The target is a polymerase beta nucleotidyltransferase domain-containing protein from the Patescibacteria group, and the sequence used here may cover only one domain. Its binding site combines helix, strand and loop, with hydrophobic side chains lying beside acidic ones.

Target sequence: MLDEKTINEIKKIIFKYVDGQKDKVFIFGSRATGDGRKFSDVDIGIKSTRELKGEILINIKDACEESNIPYNIDIVDFSNVSKEFSNLALKKIIKLN

Starting design, a 64-residue minibinder: PPFEFKVFEVDGRIFVAAERRLPGGKREVVIFPLNSPRLAERLRSGDPAARRRAEAIVERLRNQ

Predicted starting complex, target first:
């Protein structure tokens, strides 16, 4: 379970790059606990009315890696996902805004 | 009731969505990344062992 301090640090980084008033940002999915294999620990979705530039997504990932956040963060642009995936993923999220 | 599994590829990553219908028209959904393309392919094809692995993952996640 992510604690409030970690969630707030994630929000601080993300909202430097995306518009918290226009874009929906959320944590989706659950961390897999596979057989010692590495996964991203936190998957973040961004749903915007526009397709986000890839540079923005890379900048967010880089900022998270350089921070004190103890988790691997991965970002998914929900403007590019199938409607079926989006409908399923949005049923269980943690809203960041 | 048992979960139904769907496999998605999103930005080069694999996600599994497990869904089942509950009484009263409610649905339970668990979605998780999977870092094994081999396991994902077996799950898509209906492999019973892959299904058991996916079910074990869902059970662990539900107990968090």
């Amino acid at each position: 379970m992510l604690d409030e301090k970690t969630i707030n640090e994630i929000k601080k980084i993300i909202f430097k790059y995306v518009d918290g008033q226009k874009d929906k940002v959320f944590i989706f999915g659950s961390r897999a606990t596979g057989d010692g294999r590495k996964f991203s620990d936190v998957d973040i979705g961004i749903k915007s009315t526009r397709e986000l530039k890839g540079e923005i997504l890379i900048n967010i990932k880089d900022a998270c890696e350089e921070s004190n956040i103890p988790y691997n963060i991965d970002i998914v642009d929900f403007s590019n996902v199938s409607k079926e995936f989006s409908n399923l993923a949005l049923k269980k999220i943690i809203k960041l805004n | 009731p048992p979960f139904e599994f769907k496999v998605f590829e999103v930005d080069g990553r694999i996600f599994v969505a497990a869904e089942r219908r509950l009484p009263g028209g409610k649905r339970e959904v668990v979605i998780f990344p999977l870092n094994s393309p081999r396991l994902a392919e077996r799950l898509r094809s209906g492999d019973p062992a892959a299904r058991r692995r996916a079910e074990a993952i869902v059970e662990r996640l539900r107990n968090q």

All structures and outcomes here are computed rather than measured, and real binding may differ.

At the start, the binder's Phe8, Val10, Phe15, Val29 and Ile31 together cover the target's Phe28, Phe85, Leu88 and Ala89. Binder Lys6 pairs with target Glu84, and binder Arg13 with target Asp43 and Asp74. A script chooses the replacements, and each design is compared with its parent, the best design up to that point.

## Design 1: positions 19 and 34

With p.Glu19Val and p.Leu34Val together, the design comes out behind in the prediction. In the parent, these strand residues only graze the target, Glu19 at its Leu88 and Leu34 at its Phe39. The variant cannot be placed on the target with confidence, so its contacts offer no explanation, and neither replacement can be singled out. Both are dropped.

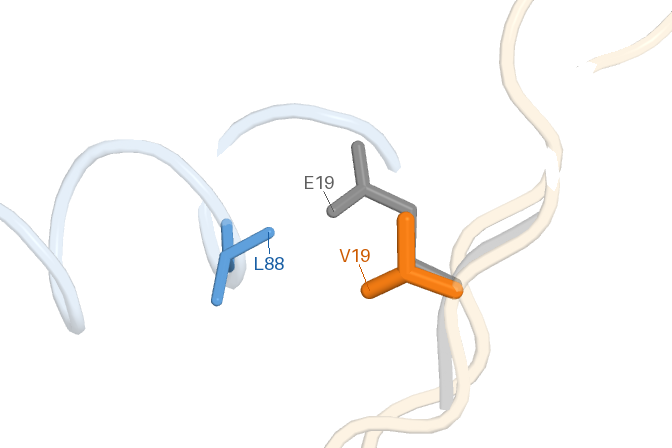
The p.Glu19Val replacement is laid onto the parent's pose near target Leu88, with the old side chain in gray, the new one in orange and the target in blue. Each close-up shows one of several predicted models, with close polar atoms joined by dashes; the text goes by what most predictions agree on, which may be fewer bonds.

## Design 2: position 6

The replacement p.Lys6Tyr leaves the prediction about level. On the first strand, Lys6 forms a salt bridge with target Glu84, whereas tyrosine only brushes the target's Glu84 and Leu88. The bridge appears dispensable, perhaps because water competes for such charge pairs. Lys6 stays.

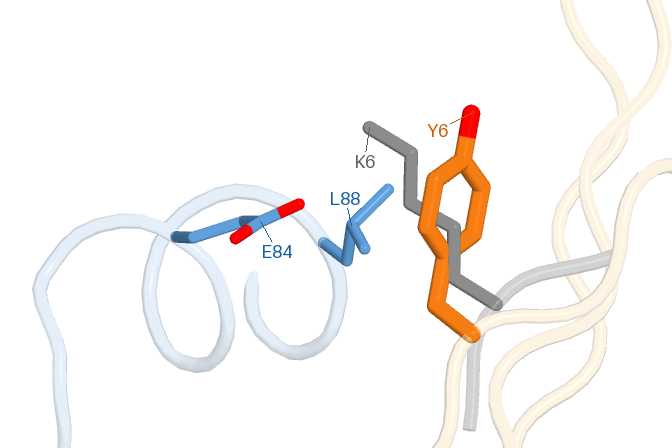
The p.Lys6Tyr replacement is shown with target Glu84 and Leu88.

## Design 3: position 33

With p.Pro33Lys, the binder is predicted to bind more tightly. Proline on the third strand rests against target Phe39. Lysine instead lies along target Asp41 and forms salt bridges with the target's Asp41, Asp43 and Asp74, while binder Arg13 gains packing against target Val76. A flexible, positively charged side chain plausibly suits this cluster of carboxylates better than a short neutral ring. This design becomes the parent.

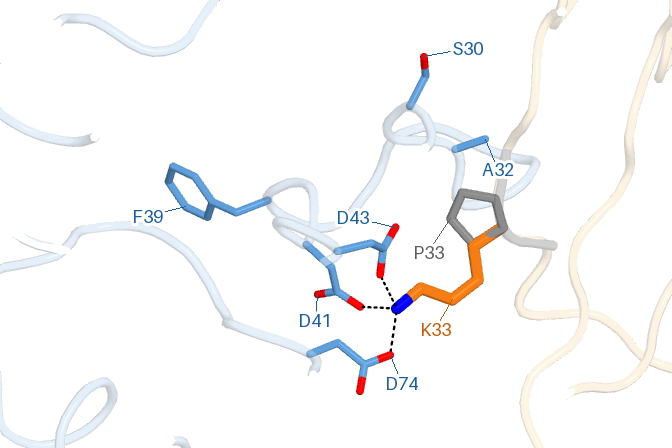
The p.Pro33Lys replacement is shown with target Phe39, Asp41, Asp43 and Asp74.

## Design 4: position 13

The replacement p.Arg13Lys is predicted to destabilize the complex. From the second strand, arginine packs against the target's Asp74 and Val76, forms a salt bridge with that aspartate and hydrogen-bonds to the backbone of target Ile75. Lysine retains only the packing on Asp74. Positive charge alone seems insufficient, probably because this spot needs arginine's reach and its broad, hydrogen-bonding guanidinium group. Arg13 is retained.

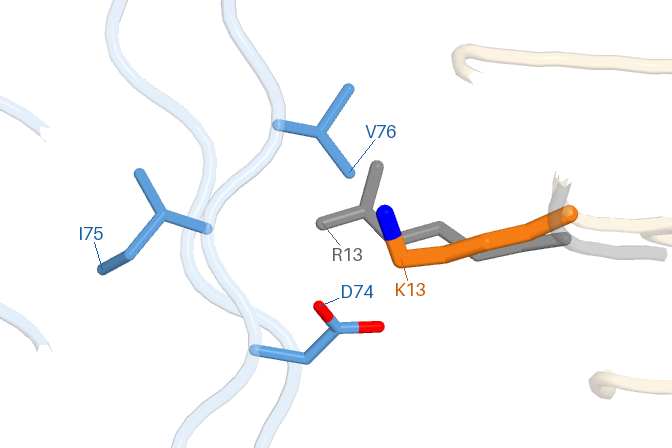
The p.Arg13Lys replacement is shown with target Asp74, Ile75 and Val76.

## Design 5: positions 31 and 61

Combining p.Ile31Leu and p.Leu61Ile makes no clear difference to the prediction. On the third strand, leucine keeps the backbone hydrogen bond to target Ser30 and the packing on target Gly29 and Ala89, but trades the target's Leu88 for its Phe28 and Phe85. On the second helix, Ile61 rests against target Ser30 just as leucine does. Both swaps preserve size and hydrophobicity, and neither is carried forward.

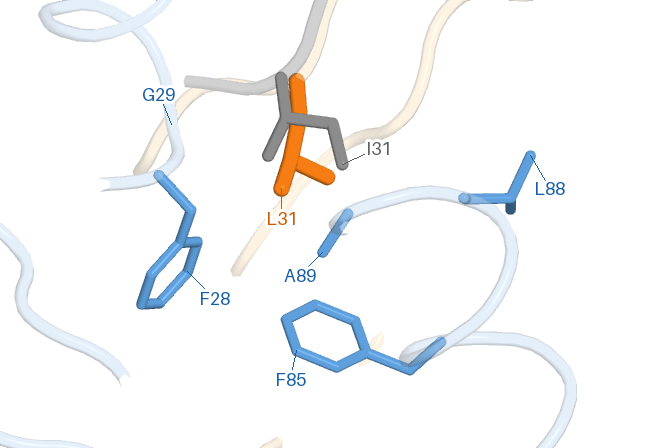
The p.Ile31Leu replacement is shown with target Phe28, Gly29, Phe85, Leu88 and Ala89.

## Design 6: position 53

The p.Arg53His design comes out roughly even with its parent. Neither side chain at this position on the second helix makes lasting contact with the target. Binder Leu61 picks up packing on target Ala32, with no evident benefit, and the parent stands.

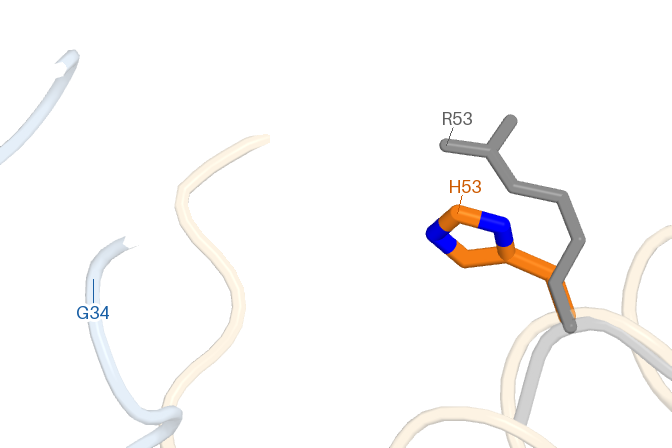
The p.Arg53His replacement is shown with target Gly34.

## Design 7: position 31

On its own, p.Ile31Leu leaves predicted binding essentially unchanged. Leucine again exchanges the target's Leu88 for its Phe28 and Phe85 while preserving the backbone bond to target Ser30. This hydrophobic patch seems to accept either shape, and the result suggests that the replacements in design 5 are each neutral and do not simply cancel. Ile31 stays.

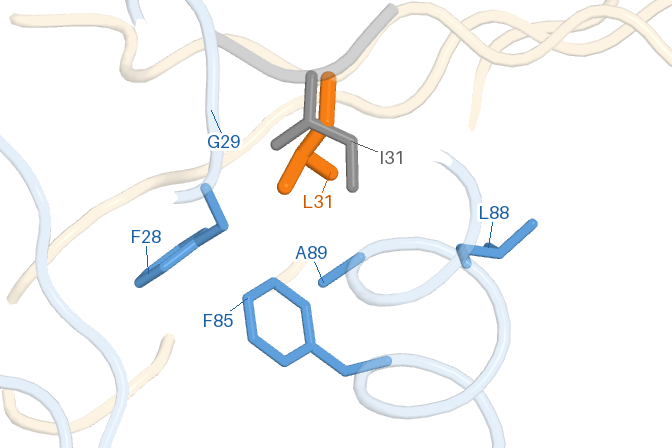
The lone p.Ile31Leu replacement is shown with target Phe28, Gly29, Phe85, Leu88 and Ala89.

## Design 8: position 17

With p.Ala17Leu, the binder is predicted to bind much more weakly. Both alanine and leucine on the second strand touch target Leu88, but in the variant the binder's Val29 and Ile31 lose their hold on it. The larger side chain probably acts as a wedge, keeping its neighbors off the target helix. The replacement is discarded.

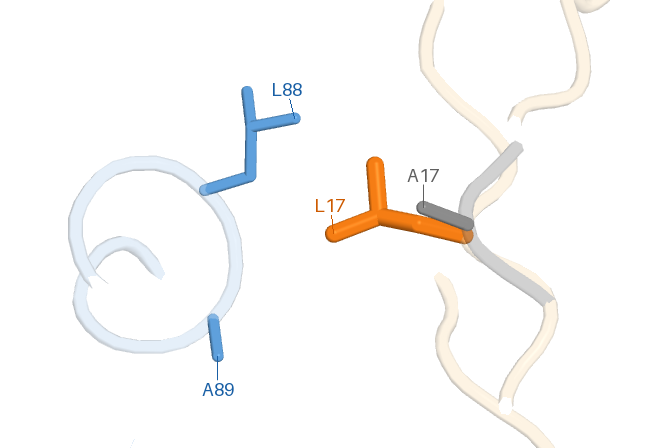
The p.Ala17Leu replacement is shown with target Leu88 and Ala89.

## Design 9: position 11

The replacement p.Asp11Gln is predicted to stabilize the complex. Aspartate, in the loop between the first two strands, has no consistent partner on the target. Glutamine packs against target Asp77 and hydrogen-bonds to the backbone of the target's Asp77 and Asn80, although binder Arg13 loses its packing on target Asp74. The longer, neutral amide can donate hydrogen bonds, and it may also relieve repulsion from this acidic surface. Gln11 joins Lys33 in the new parent.

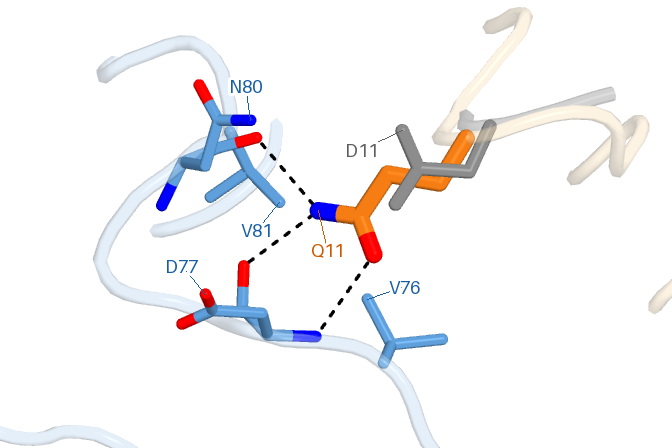
The p.Asp11Gln replacement is shown with target Val76, Asp77, Asn80 and Val81.

## Design 10: positions 8 and 15

The pair p.Phe8Trp and p.Phe15Leu comes out far behind in the prediction. Tryptophan on the first strand keeps phenylalanine's contacts with the target's Glu84, Phe85 and Leu88. On the second strand, Phe15 spans the target's Phe28, Asp43, Val76 and Phe85, while leucine reaches only Phe85. Binder Arg13 regains packing on target Asp74, but binder Ala17 and Val29 leave target Leu88, and binder Val30 leaves target Thr33.

A gap left by leucine, crowding by tryptophan, or both could be responsible. The two phenylalanines are kept.

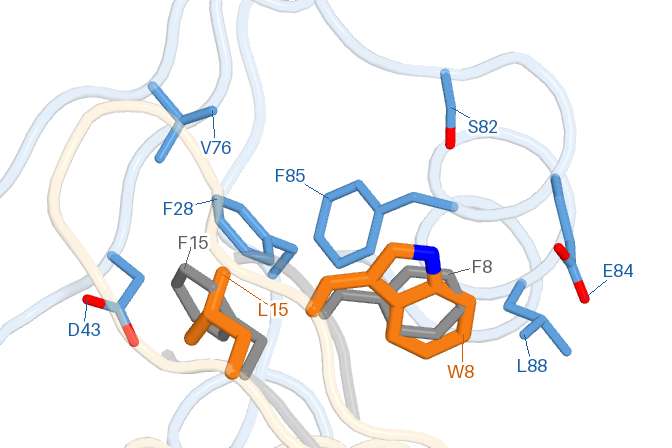
The p.Phe8Trp and p.Phe15Leu replacements are shown with target Phe28, Asp43, Val76, Glu84, Phe85 and Leu88.

## Design 11: position 31

The replacement p.Ile31Glu is predicted to destabilize the complex severely. Glutamate keeps backbone bonding to target Ser30 and touches the target's Phe85 and Ala89, but gives up its Gly29 and Leu88. The binder shifts: its Leu61 meets target Ala32, while its Val30, Arg60 and Gln64 move away from the target's Thr33, Arg37 and Gly36, respectively. Since leucine is tolerated here, the likely cost is burying a charge against a hydrophobic surface. Ile31 remains.

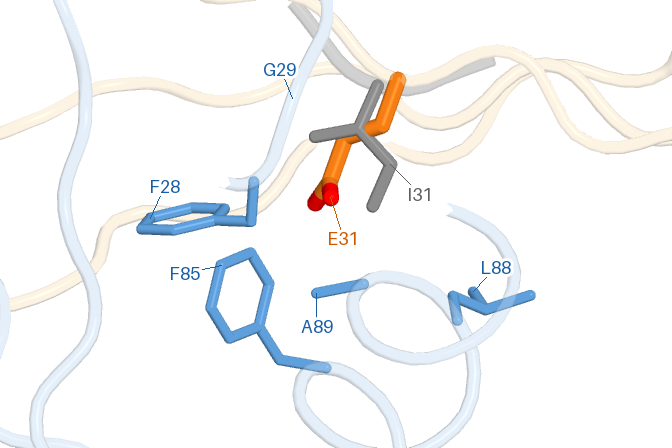
The p.Ile31Glu replacement is shown with target Phe28, Gly29, Phe85, Leu88 and Ala89.

## Design 12: position 13

Much weaker binding is predicted for p.Arg13Glu. Arginine's links to the target's Asp74, Ile75 and Val76 vanish, and the binder adopts a different pose, with glutamate against target Leu88. Like lysine, glutamate lacks the guanidinium group, and its negative charge would presumably also be repelled by the target's aspartates. The parent is unchanged.

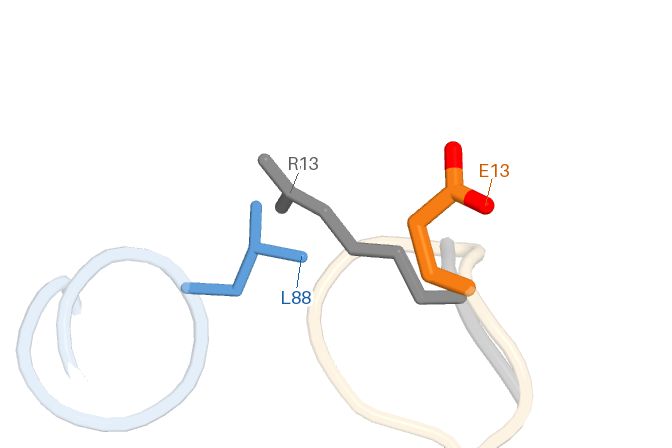
The p.Arg13Glu replacement is shown near target Leu88, with the parent laid onto the new pose.

## Design 13: positions 27 and 62

Together, p.Arg27Glu and p.Arg62Lys come out ahead in the prediction. Arg27, on the third strand, has no stable contact in the parent, though in the starting design it lies near the like-charged target Lys91. Glutamate packs against that lysine and forms a salt bridge with it. Position 62, on the second helix, has no steady contact as either arginine or lysine. The new charge pair is the likelier cause, but neither replacement is tested alone. Both pass into the new parent.

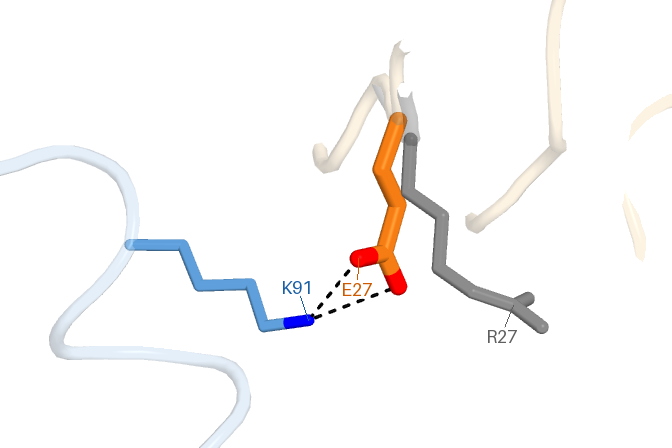
The p.Arg27Glu replacement is shown with target Lys91.

## Design 14: position 39

Predicted binding holds about steady with p.Leu39Phe. This position on the binder's first helix has no regular target contact with either side chain, so the aromatic ring has little to add. Binder Arg60 stops packing against target Arg37 at no apparent cost. Leu39 is kept.

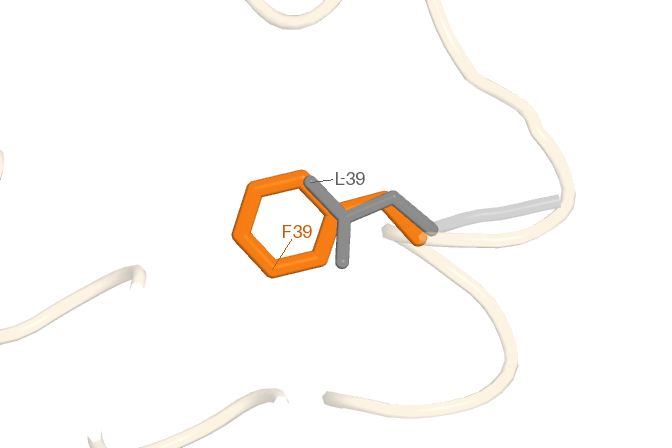
The p.Leu39Phe replacement is shown with no target residue close enough to draw.

## Design 15: position 26

The charge reversal p.Lys26Glu is about neutral in the prediction. Although it sits beside binder Glu27 on the third strand, neither lysine nor glutamate here engages the target consistently. An added negative charge in this region seems to help only when it has a partner. Lys26 stays.

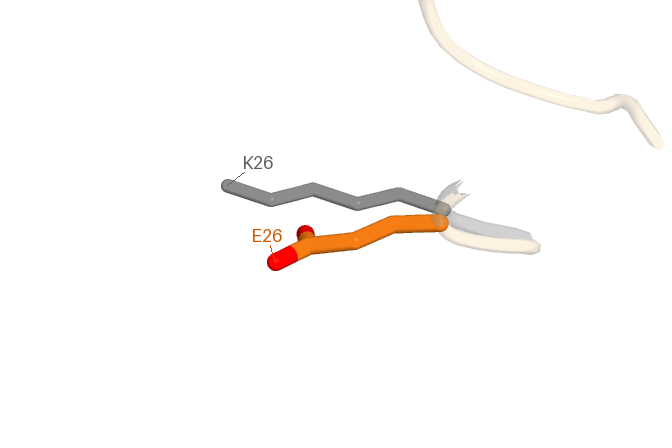
The p.Lys26Glu replacement is shown with no target residue close enough to draw.

## Design 16: positions 17 and 61

With p.Ala17Glu and p.Leu61Val, the design falls well behind in the prediction. Alanine only grazes target Leu88 in this parent, whereas glutamate packs against it. Val61 loses leucine's contact with target Ser30 and merely skims the target's Thr33, Gly34 and Asp35. The binder's Val29, Val30 and Gln64 also lose the target's Leu88, Thr33 and Asp35 backbone, respectively.

Crowding at position 17 would fit design 8, where binder Val29 is likewise displaced, but the shorter valine at 61 may contribute too. Neither replacement is kept.

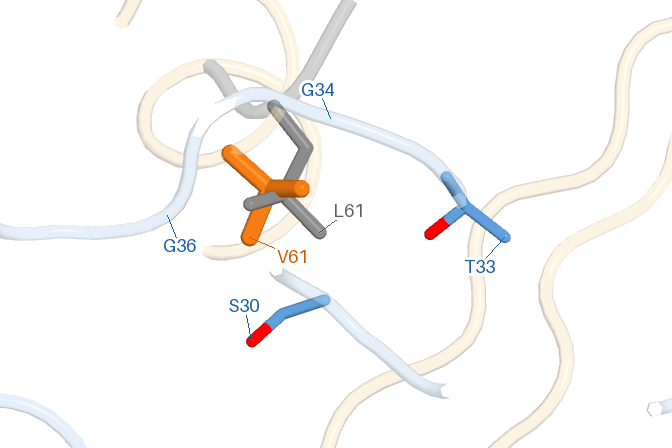
The p.Leu61Val replacement is shown with target Ser30, Thr33, Gly34 and Gly36.

## The best design and what the target favors

Design 13 is the best overall, carrying p.Asp11Gln, p.Arg27Glu, p.Pro33Lys and p.Arg62Lys. It comes out far ahead of the starting design in the prediction, and its interface is modelled with confidence.

Its sequence: PPFEFKVFEVQGRIFVAAERRLPGGKEEVVIFKLNSPRLAERLRSGDPAARRRAEAIVERLKNQ

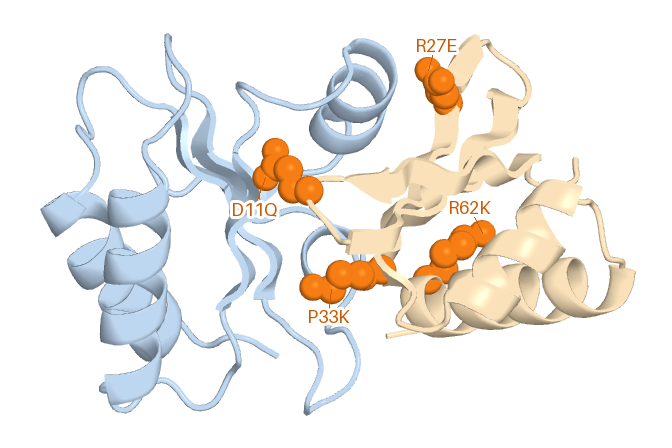
The whole final complex is shown with the target in pale blue, the binder in pale orange and the side chains that differ from the start as orange spheres.

The predictions favor a closely fitted hydrophobic center over the target's Phe28, Phe85, Leu88 and Ala89. The binder supplies it with phenylalanines at 8 and 15, valines at 10 and 29, a small alanine at 17, and isoleucine or leucine at 31, whose backbone bonds to target Ser30. Leucine or isoleucine at 61 rests on that same serine.

Around this center, they favor polar side chains matched to specific partners. Binder Arg13 serves target Asp74 and the Ile75 backbone, and binder Lys33 serves target Asp41, Asp43 and Asp74. Binder Gln11 reaches the backbone of target Asp77 and Asn80, and binder Glu27 probably helps by pairing with target Lys91. Binder positions 6, 26, 39 and 53 tolerate the replacements tried.

The predictions argue against added bulk at binder position 17, a negative charge at 31, and replacing Arg13, even with lysine. They also disfavor tryptophan at 8 combined with leucine at 15, and valines at both 19 and 34, though the separate effects within those pairs are unknown.